The target was the halobacterial output domain-containing protein.

Target sequence: MDQFCSIPANPEITESLSPIEFDGETDSFQATYDNTRDSTSLAIVSVVATALDRAPRSLTPLQSVIETDALDKLATESATGFGTCDNISFEYEGFTITVTSEDVIEANPIEGA

Starting minibinder sequence: QPKYTEEAKKIKDELYDLLVELGKKYGVSEDDVEYIYLYMVNYTPPDDWEKIFKSLPDNFLELFKAILKKKKKKQ

In silico complex, binder last:
């Protein structure tokens, strides 16, 4: 009964990820991270693993659904203002994942999934 | 897009077990081993995992340093 109301990030793969919180207004799990300290792809894996209450190594690898090197590059460029896209969005493990230029990761459950 | 087949899943699990064994041998922390594993499987296509598995006993320290260099570069 000593579990957190907000779910702490898995410390094994991220250093800067905030506790993952569920936002009832948007029906999404949300966390922030520092893209200069953590890779965007691994931060997403951590958010999704936490939202599903699963070990990160049990998930389908992210690179099977998106080019992870390209994703990381786009996220960095978006945050620094050099990119052409403000948000990055794709589907992964039953969520719509959104990465914003403010280093926010949102995982919204796909309706009907 | 590379396929994540049942055969690939078996190789992925064997890769994890090998990385844990090598981490213990070389004194790499459990957290760093988990990071290395997750980096490999999330940045490398499943078709390449068997090649990585076969090369790891000879190349573990070199690969470990390369992957952690990317982690530390994002301070």
């Amino acid at each position: 009964m000593d579990q957190f109301c907000s779910i702490p990030a898995n410390p094994e793969i991220t250093e800067s990820l905030s506790p993952i919180e569920f936002d009832g207004e948007t029906d999404s799990f949300q966390a922030t991270y520092d893209n200069t300290r953590d890779s965007t792809s691994l931060a997403i894996v951590s958010v999704v693993a936490t939202a599903l209450d699963r070990a990160p190594r049990s998930l389908t690898p992210l690179q099977s659904v998106i080019e992870t090197d390209a994703l990381d590059k786009l996220a960095t460029e978006s945050a620094t203002g050099f990119g052409t896209c403000d948000n990055i969005s794709f589907e992964y493990e039953g969520f719509t994942i959104t990465v914003t230029s403010e280093d926010v990761i949102e995982a919204n459950p796909i309706e009907g999934a | 897009q590379p396929k994540y087949t049942e055969e690939a899943k078996k190789i992925k699990d064997e890769l994890y077990d090998l990385l844990v064994e090598l981490g213990k041998k070389y004194g790499v922390s459990e957290d760093d081993v988990e990071y290395i594993y997750l980096y490999m499987v999330n940045y490398t296509p499943p078709d390449d995992w068997e090649k990585i598995f076969k090369s790891l006993p000879d190349n573990f320290l070199e690969l470990f340093k390369a992957i952690l260099k990317k982690k530390k570069k994002k301070q």

Every structure and binding outcome here was predicted by computation, and none came from measurement.

With p.Tyr43Trp, in the binder's second helix, predicted affinity fell relative to the parent, which was the starting design. The tyrosine had packed against target Ser41, Leu42, Thr68 and Asp72 and hydrogen-bonded to Ser39 and Asp72. Tryptophan kept most of the packing but bonded to Thr68 and Asp69 instead. Its larger ring, which has no hydroxyl, probably suited this partly polar site less well.

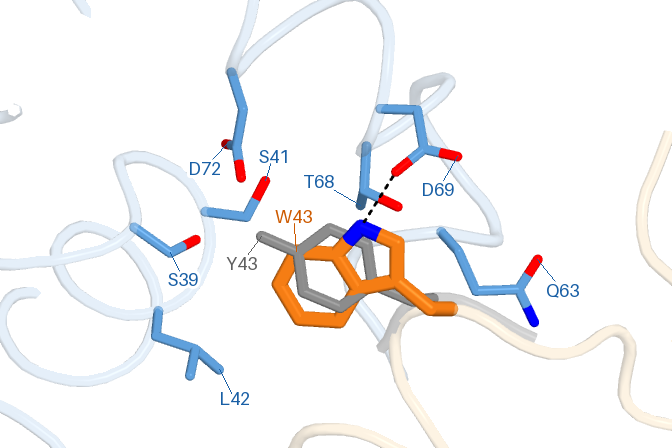
The p.Tyr43Trp mutation is shown near target Ser39, Leu42, Thr68, Asp69 and Asp72, with the old side chain gray, the new one orange and target residues blue. Only one of the repeated predictions is pictured each time, with dashes for its possible hydrogen bonds; the text counts only contacts that most of the models share.

The p.Tyr43Ser design was predicted to bind more weakly than the parent. No reliable binding pose emerged, so its contacts could not be described. Serine retains a hydroxyl but has no ring, and presumably could neither cover target Leu42 nor reach the tyrosine's hydrogen-bond partners.

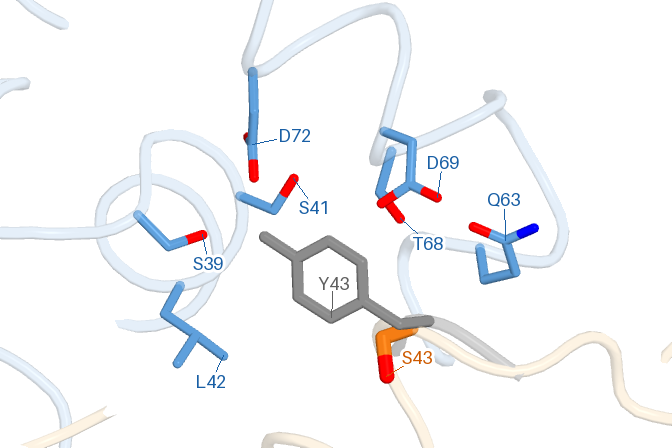
The p.Tyr43Ser mutation is shown with target Ser39, Ser41, Leu42, Thr68 and Asp72.

Combining p.Gln1Ser, p.Lys12His, p.Tyr37Phe and p.Asp47Lys left predicted affinity essentially unchanged, and the parent was retained. In the binder's first helix, Lys12 had rested on target Pro61, whereas histidine only brushed Pro61 and Arg57. Phe37 lay against target Arg57 as the tyrosine had, and binder Pro45 gained contact with target Gln63. Neither Ser1 nor Lys47 engaged the target steadily. Opposing effects could have been hidden within this combination.

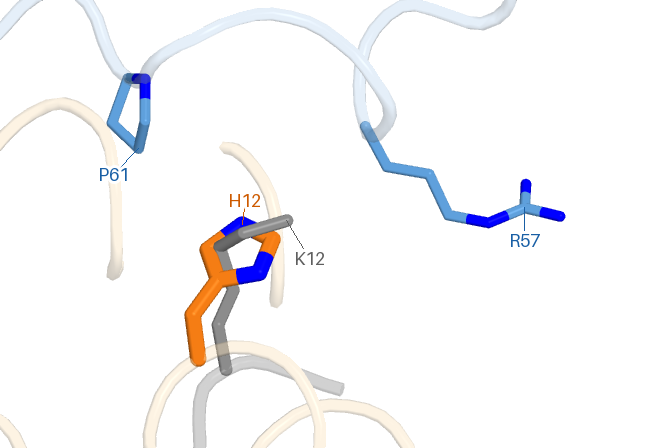
The p.Lys12His mutation is shown beside target Arg57 and Pro61.

A design carrying p.Tyr43Lys and p.Asp58Lys was inferior to the parent by the score. Lys43 formed salt bridges with target Asp69 and Asp72 but gave up the ring's packing and the bond to Ser39. Binder position 58, in the third helix, had no lasting target contact with either residue. Charge pairing apparently did not make up for the aromatic ring, although both mutations could have contributed.

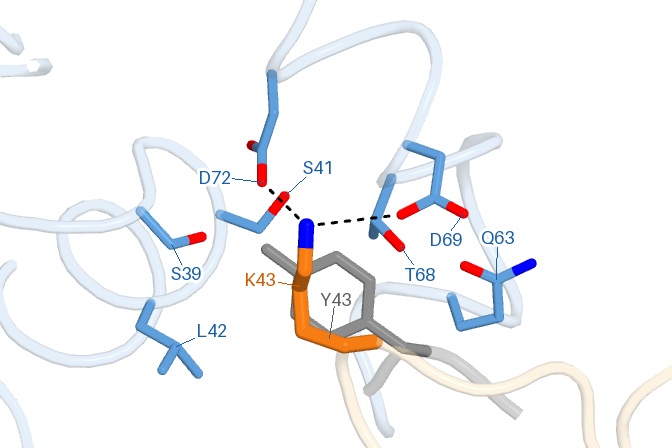
The p.Tyr43Lys mutation is shown with target Ser39, Leu42, Asp69 and Asp72.

Predicted affinity also decreased with p.Tyr43Lys alone. This time the binder could not be placed on the target with confidence, which cast doubt on the salt bridges in the preceding design. Losing the tyrosine was enough to incur a penalty, even with a replacement whose charge complemented the target's aspartates.

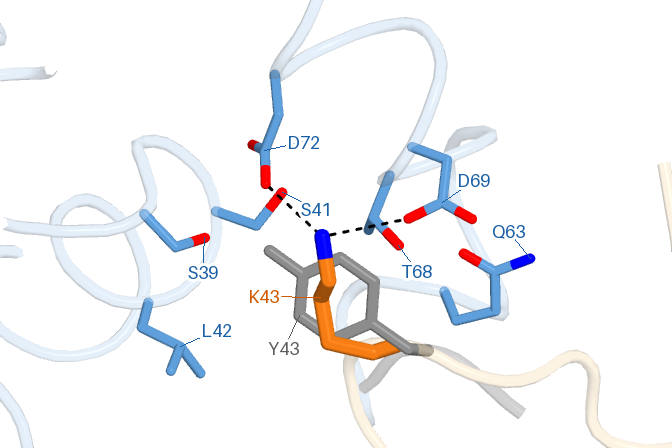
The single p.Tyr43Lys mutation is shown near target Leu42, Thr68, Asp69 and Asp72.

After p.Lys71His, near the end of the binder's third helix, predicted affinity stayed about level, and the mutation was not kept. Lysine had packed against target Glu15 and formed a salt bridge with it. The shorter, mostly neutral histidine merely grazed Glu12, Ile13 and Glu15 in that target loop. The salt bridge may have been worth little, as is common for exposed ion pairs.

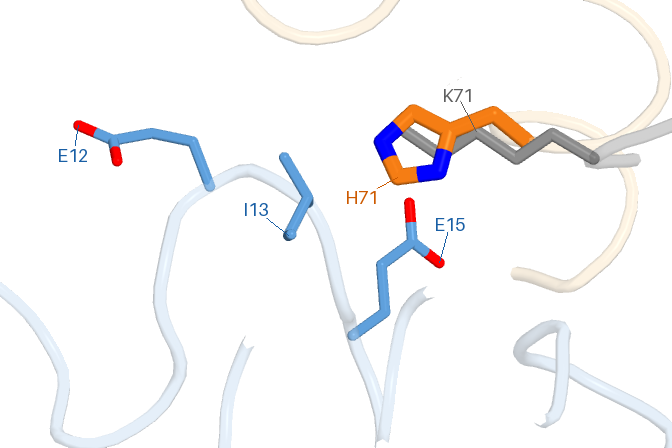
The p.Lys71His mutation is shown beside target Glu12, Ile13 and Glu15.

Together, p.Val41Trp and p.Asn42Val lowered predicted affinity. In the second helix, binder Val41 had made only glancing contact, while tryptophan spread across target Val45, Leu59, Thr60 and Pro61. Binder Asn42 had packed on target Leu42 and made two hydrogen bonds, one from its side chain to the Leu62 backbone and one from its backbone to Thr68. Valine could not make the first. That loss or crowding by the tryptophan may have outweighed the added hydrophobic contact.

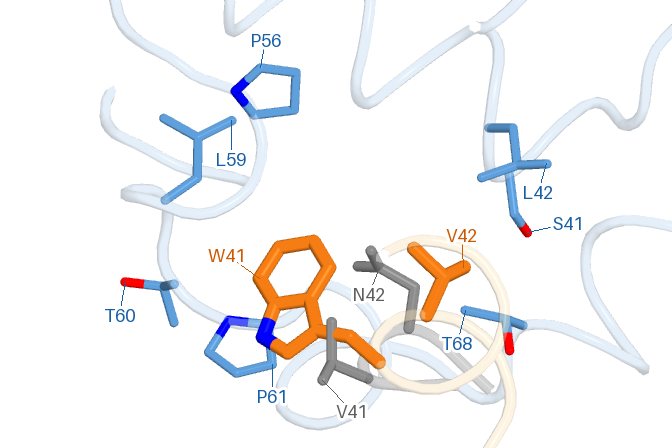
The p.Val41Trp and p.Asn42Val mutations are shown with target Leu42, Leu59, Thr60, Pro61 and Thr68.

The pair p.Lys74Met and p.Gln75Glu made no appreciable difference to predicted affinity, so the parent stood. At the binder's C terminus, Lys74 had hydrogen-bonded to the backbone of target Asn35 and Arg37 and packed against Arg37 and Ser39, while Gln75 had shared a backbone bond with Thr36. Only methionine's packing on Arg37 remained. These terminal bonds seemed dispensable, perhaps because chain ends tend to be mobile.

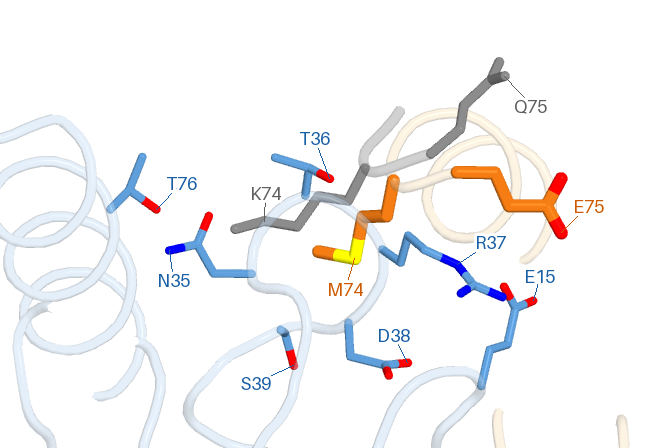
The p.Lys74Met and p.Gln75Glu mutations are shown near target Asn35, Thr36, Arg37 and Ser39.

With p.Tyr35Lys and p.Asn42Ala, the binder was predicted to bind more weakly. Its Tyr35, in the second helix, had covered target Ile13 and Leu42. Lysine still reached Ile13 and paired with Glu12, but left Leu42. Ala42 packed on target Leu42 and Val45 and made neither of the asparagine's hydrogen bonds. The binder also shifted on the target, gaining some contacts and losing others, so the decline could not be assigned to one mutation.

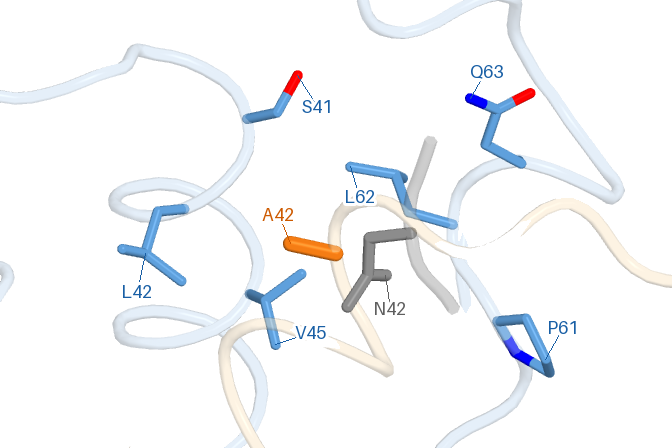
The p.Asn42Ala mutation is shown with target Leu42, Val45, Pro61 and Leu62.

Predicted affinity fell sharply when p.Tyr4His, p.Glu34Gln, p.Leu38Lys and p.Tyr43Arg were combined, and no trustworthy pose was found. In the parent, binder Tyr4 had lain on target Thr60 and Pro61, Glu34 beside the like-charged Glu12, and Leu38 against Ile13, Pro56 and Arg57. Placing positive charges at both 38 and 43 plausibly disrupted the main packing surface, but the four effects could not be separated.

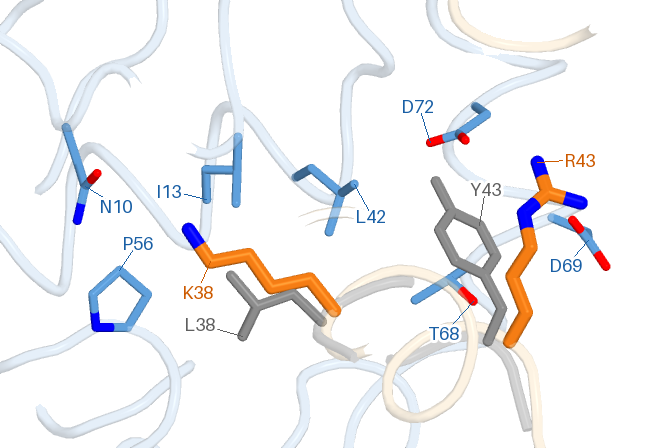
The p.Tyr43Arg and p.Leu38Lys mutations are overlaid on the parent's pose, with target Ile13, Leu42, Pro56, Asp69 and Asp72.

The design with p.Tyr43Asn and p.Lys74Arg was inferior by the score. Asn43 offered a hydrogen bond to target Thr68 in place of the tyrosine's broad contact, and neighboring binder Asn42 lost its own bond to that residue. Arg74 held no steady contact. Since an earlier replacement of Lys74 had been tolerated, the missing ring was the likelier cause.

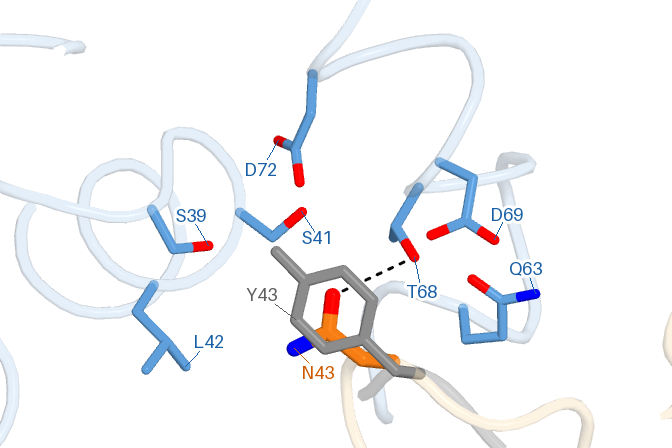
The p.Tyr43Asn mutation is shown near target Ser39, Leu42, Thr68 and Asp72.

With p.Trp49Phe, predicted affinity rose, and this design became the parent. Both aromatic residues, early in the binder's third helix, packed on target Pro61. Elsewhere, binder Asn42 lost its packing on target Leu42, and Lys74 lost contacts with target Arg37. The smaller ring may have fitted more comfortably against the proline, but the contacts did not explain the gain.

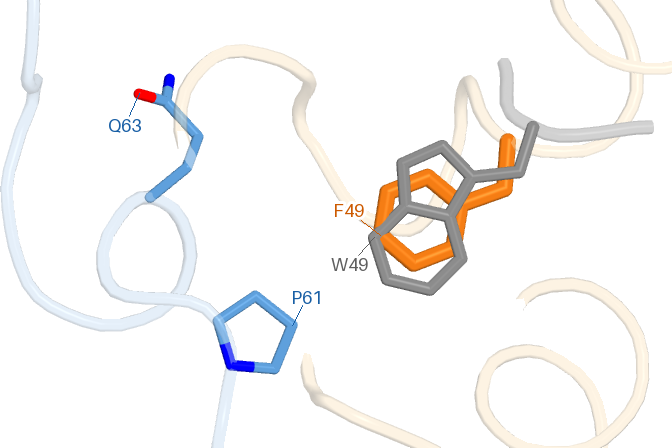
The p.Trp49Phe mutation is shown beside target Pro61 and Gln63.

Introducing p.Lys12His into the new parent decreased predicted affinity. Here binder Lys12 had both packed on target Pro61 and hydrogen-bonded to the Arg57 backbone. Histidine kept only the packing, and binder Phe49 lost contact with Pro61. Lysine's reach was probably useful in this setting. The same mutation had appeared in a neutral design earlier, but with three others and in a parent that lacked this bond.

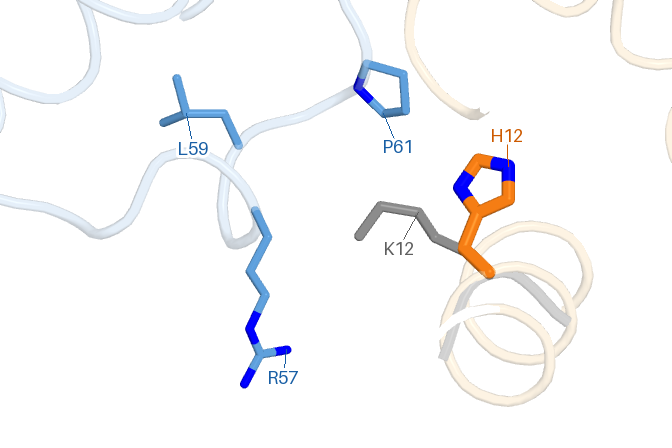
The p.Lys12His mutation is shown with target Arg57, Leu59 and Pro61.

A design bearing p.Gln1Ser and p.Tyr37Phe was predicted to bind more tightly, and both mutations were carried forward. Binder Gln1 had only skimmed target Ser64, and serine made no steady contact. Phe37 preserved the packing on target Arg57, suggesting that the hydroxyl was unnecessary. Binder Lys12 left target Pro61 and gained a hydrogen bond to the Leu59 backbone. That adjustment may have helped, although neither mutation could be credited alone.

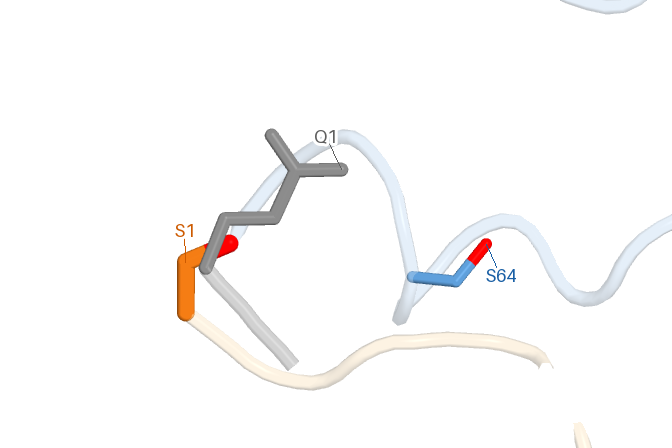
The p.Gln1Ser mutation is shown near target Ser64.

Predicted affinity fell with p.Asn42His. The histidine kept the bond to the target's Leu62 backbone, added bonds to the backbone of Pro56 and Gln63, and packed on Val45, Pro61 and Leu62. However, the bond to Thr68 disappeared, as did those contacts that had joined binder Lys12 to target Leu59 and binder Tyr43 to target Asp69. The bulkier ring may have gained its contacts by disturbing better ones nearby.

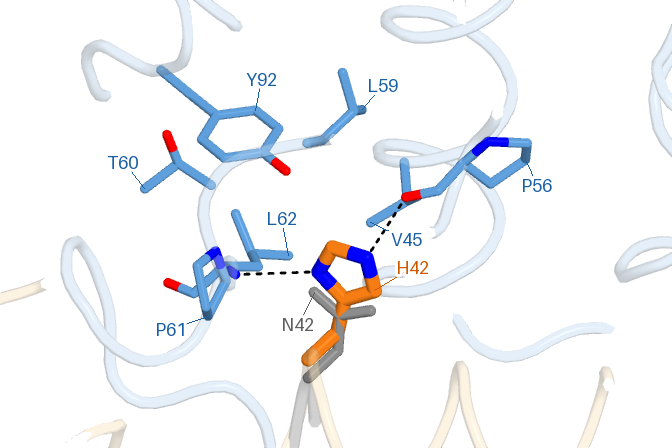
The p.Asn42His mutation is shown with target Val45, Pro56, Pro61 and Leu62.

The combination of p.Tyr26Glu, p.Asp31Ser, p.Leu63Thr and p.Lys71Arg was superior by the score and replaced the parent. Binder Asp31 had pressed against the like-charged target Glu12, whereas neutral serine only brushed it. Lys71 had made little contact in this parent, but arginine hydrogen-bonded to the Glu12 backbone. Binder positions 26 and 63 had no steady target contact before or after. Reduced repulsion and the new bond were plausible contributors, though no mutation was isolated.

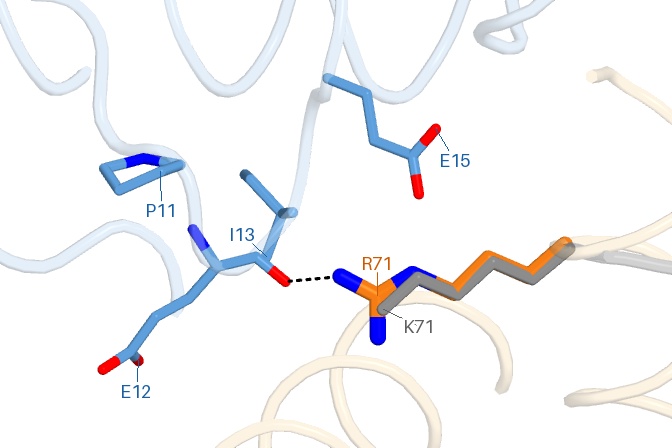
The p.Lys71Arg mutation is shown with target Pro11, Glu12, Ile13 and Glu15.

This design was the best overall, with a confidently modelled interface and a predicted affinity far above that of the starting design. It carried p.Gln1Ser, p.Tyr26Glu, p.Asp31Ser, p.Tyr37Phe, p.Trp49Phe, p.Leu63Thr and p.Lys71Arg.

Final minibinder sequence: SPKYTEEAKKIKDELYDLLVELGKKEGVSESDVEYIFLYMVNYTPPDDFEKIFKSLPDNFLETFKAILKKRKKKQ

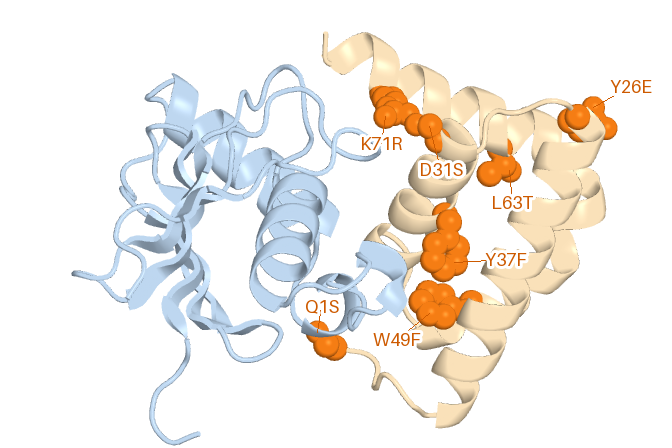
The whole final complex is shown with the target pale blue, the binder pale orange and side chains that differ from the start as orange spheres.

The predictions favored an interface centered on the binder's second helix. Tyr43 combined a ring against target Leu42 and Thr68 with a hydroxyl for Ser39 and Asp72, and every design that replaced it fared worse. At binder position 42 they favored the compact, polar asparagine, the only residue tried that bonded to both target Leu62 and Thr68. Binder Tyr35 and Leu38 supplied hydrophobic cover for target Ile13, Leu42 and Pro56, although neither was tested alone.

Around this center, the predictions favored phenylalanine at binder position 49 against target Pro61, which binder Tyr4 also covered, and a long Lys12 reaching the backbone of target Arg57 and Leu59. The Arg57 side chain was met by binder Tyr16, Phe37 and Leu38 and by a salt bridge from Glu34. More tentatively, target Glu12 was suited by a neutral residue at binder position 31 and arginine at 71, while the last two binder positions tolerated change. The predictions argued against trading hydrophobic packing for charge, adding bulk around binder position 42, or assuming that more contacts meant a better design.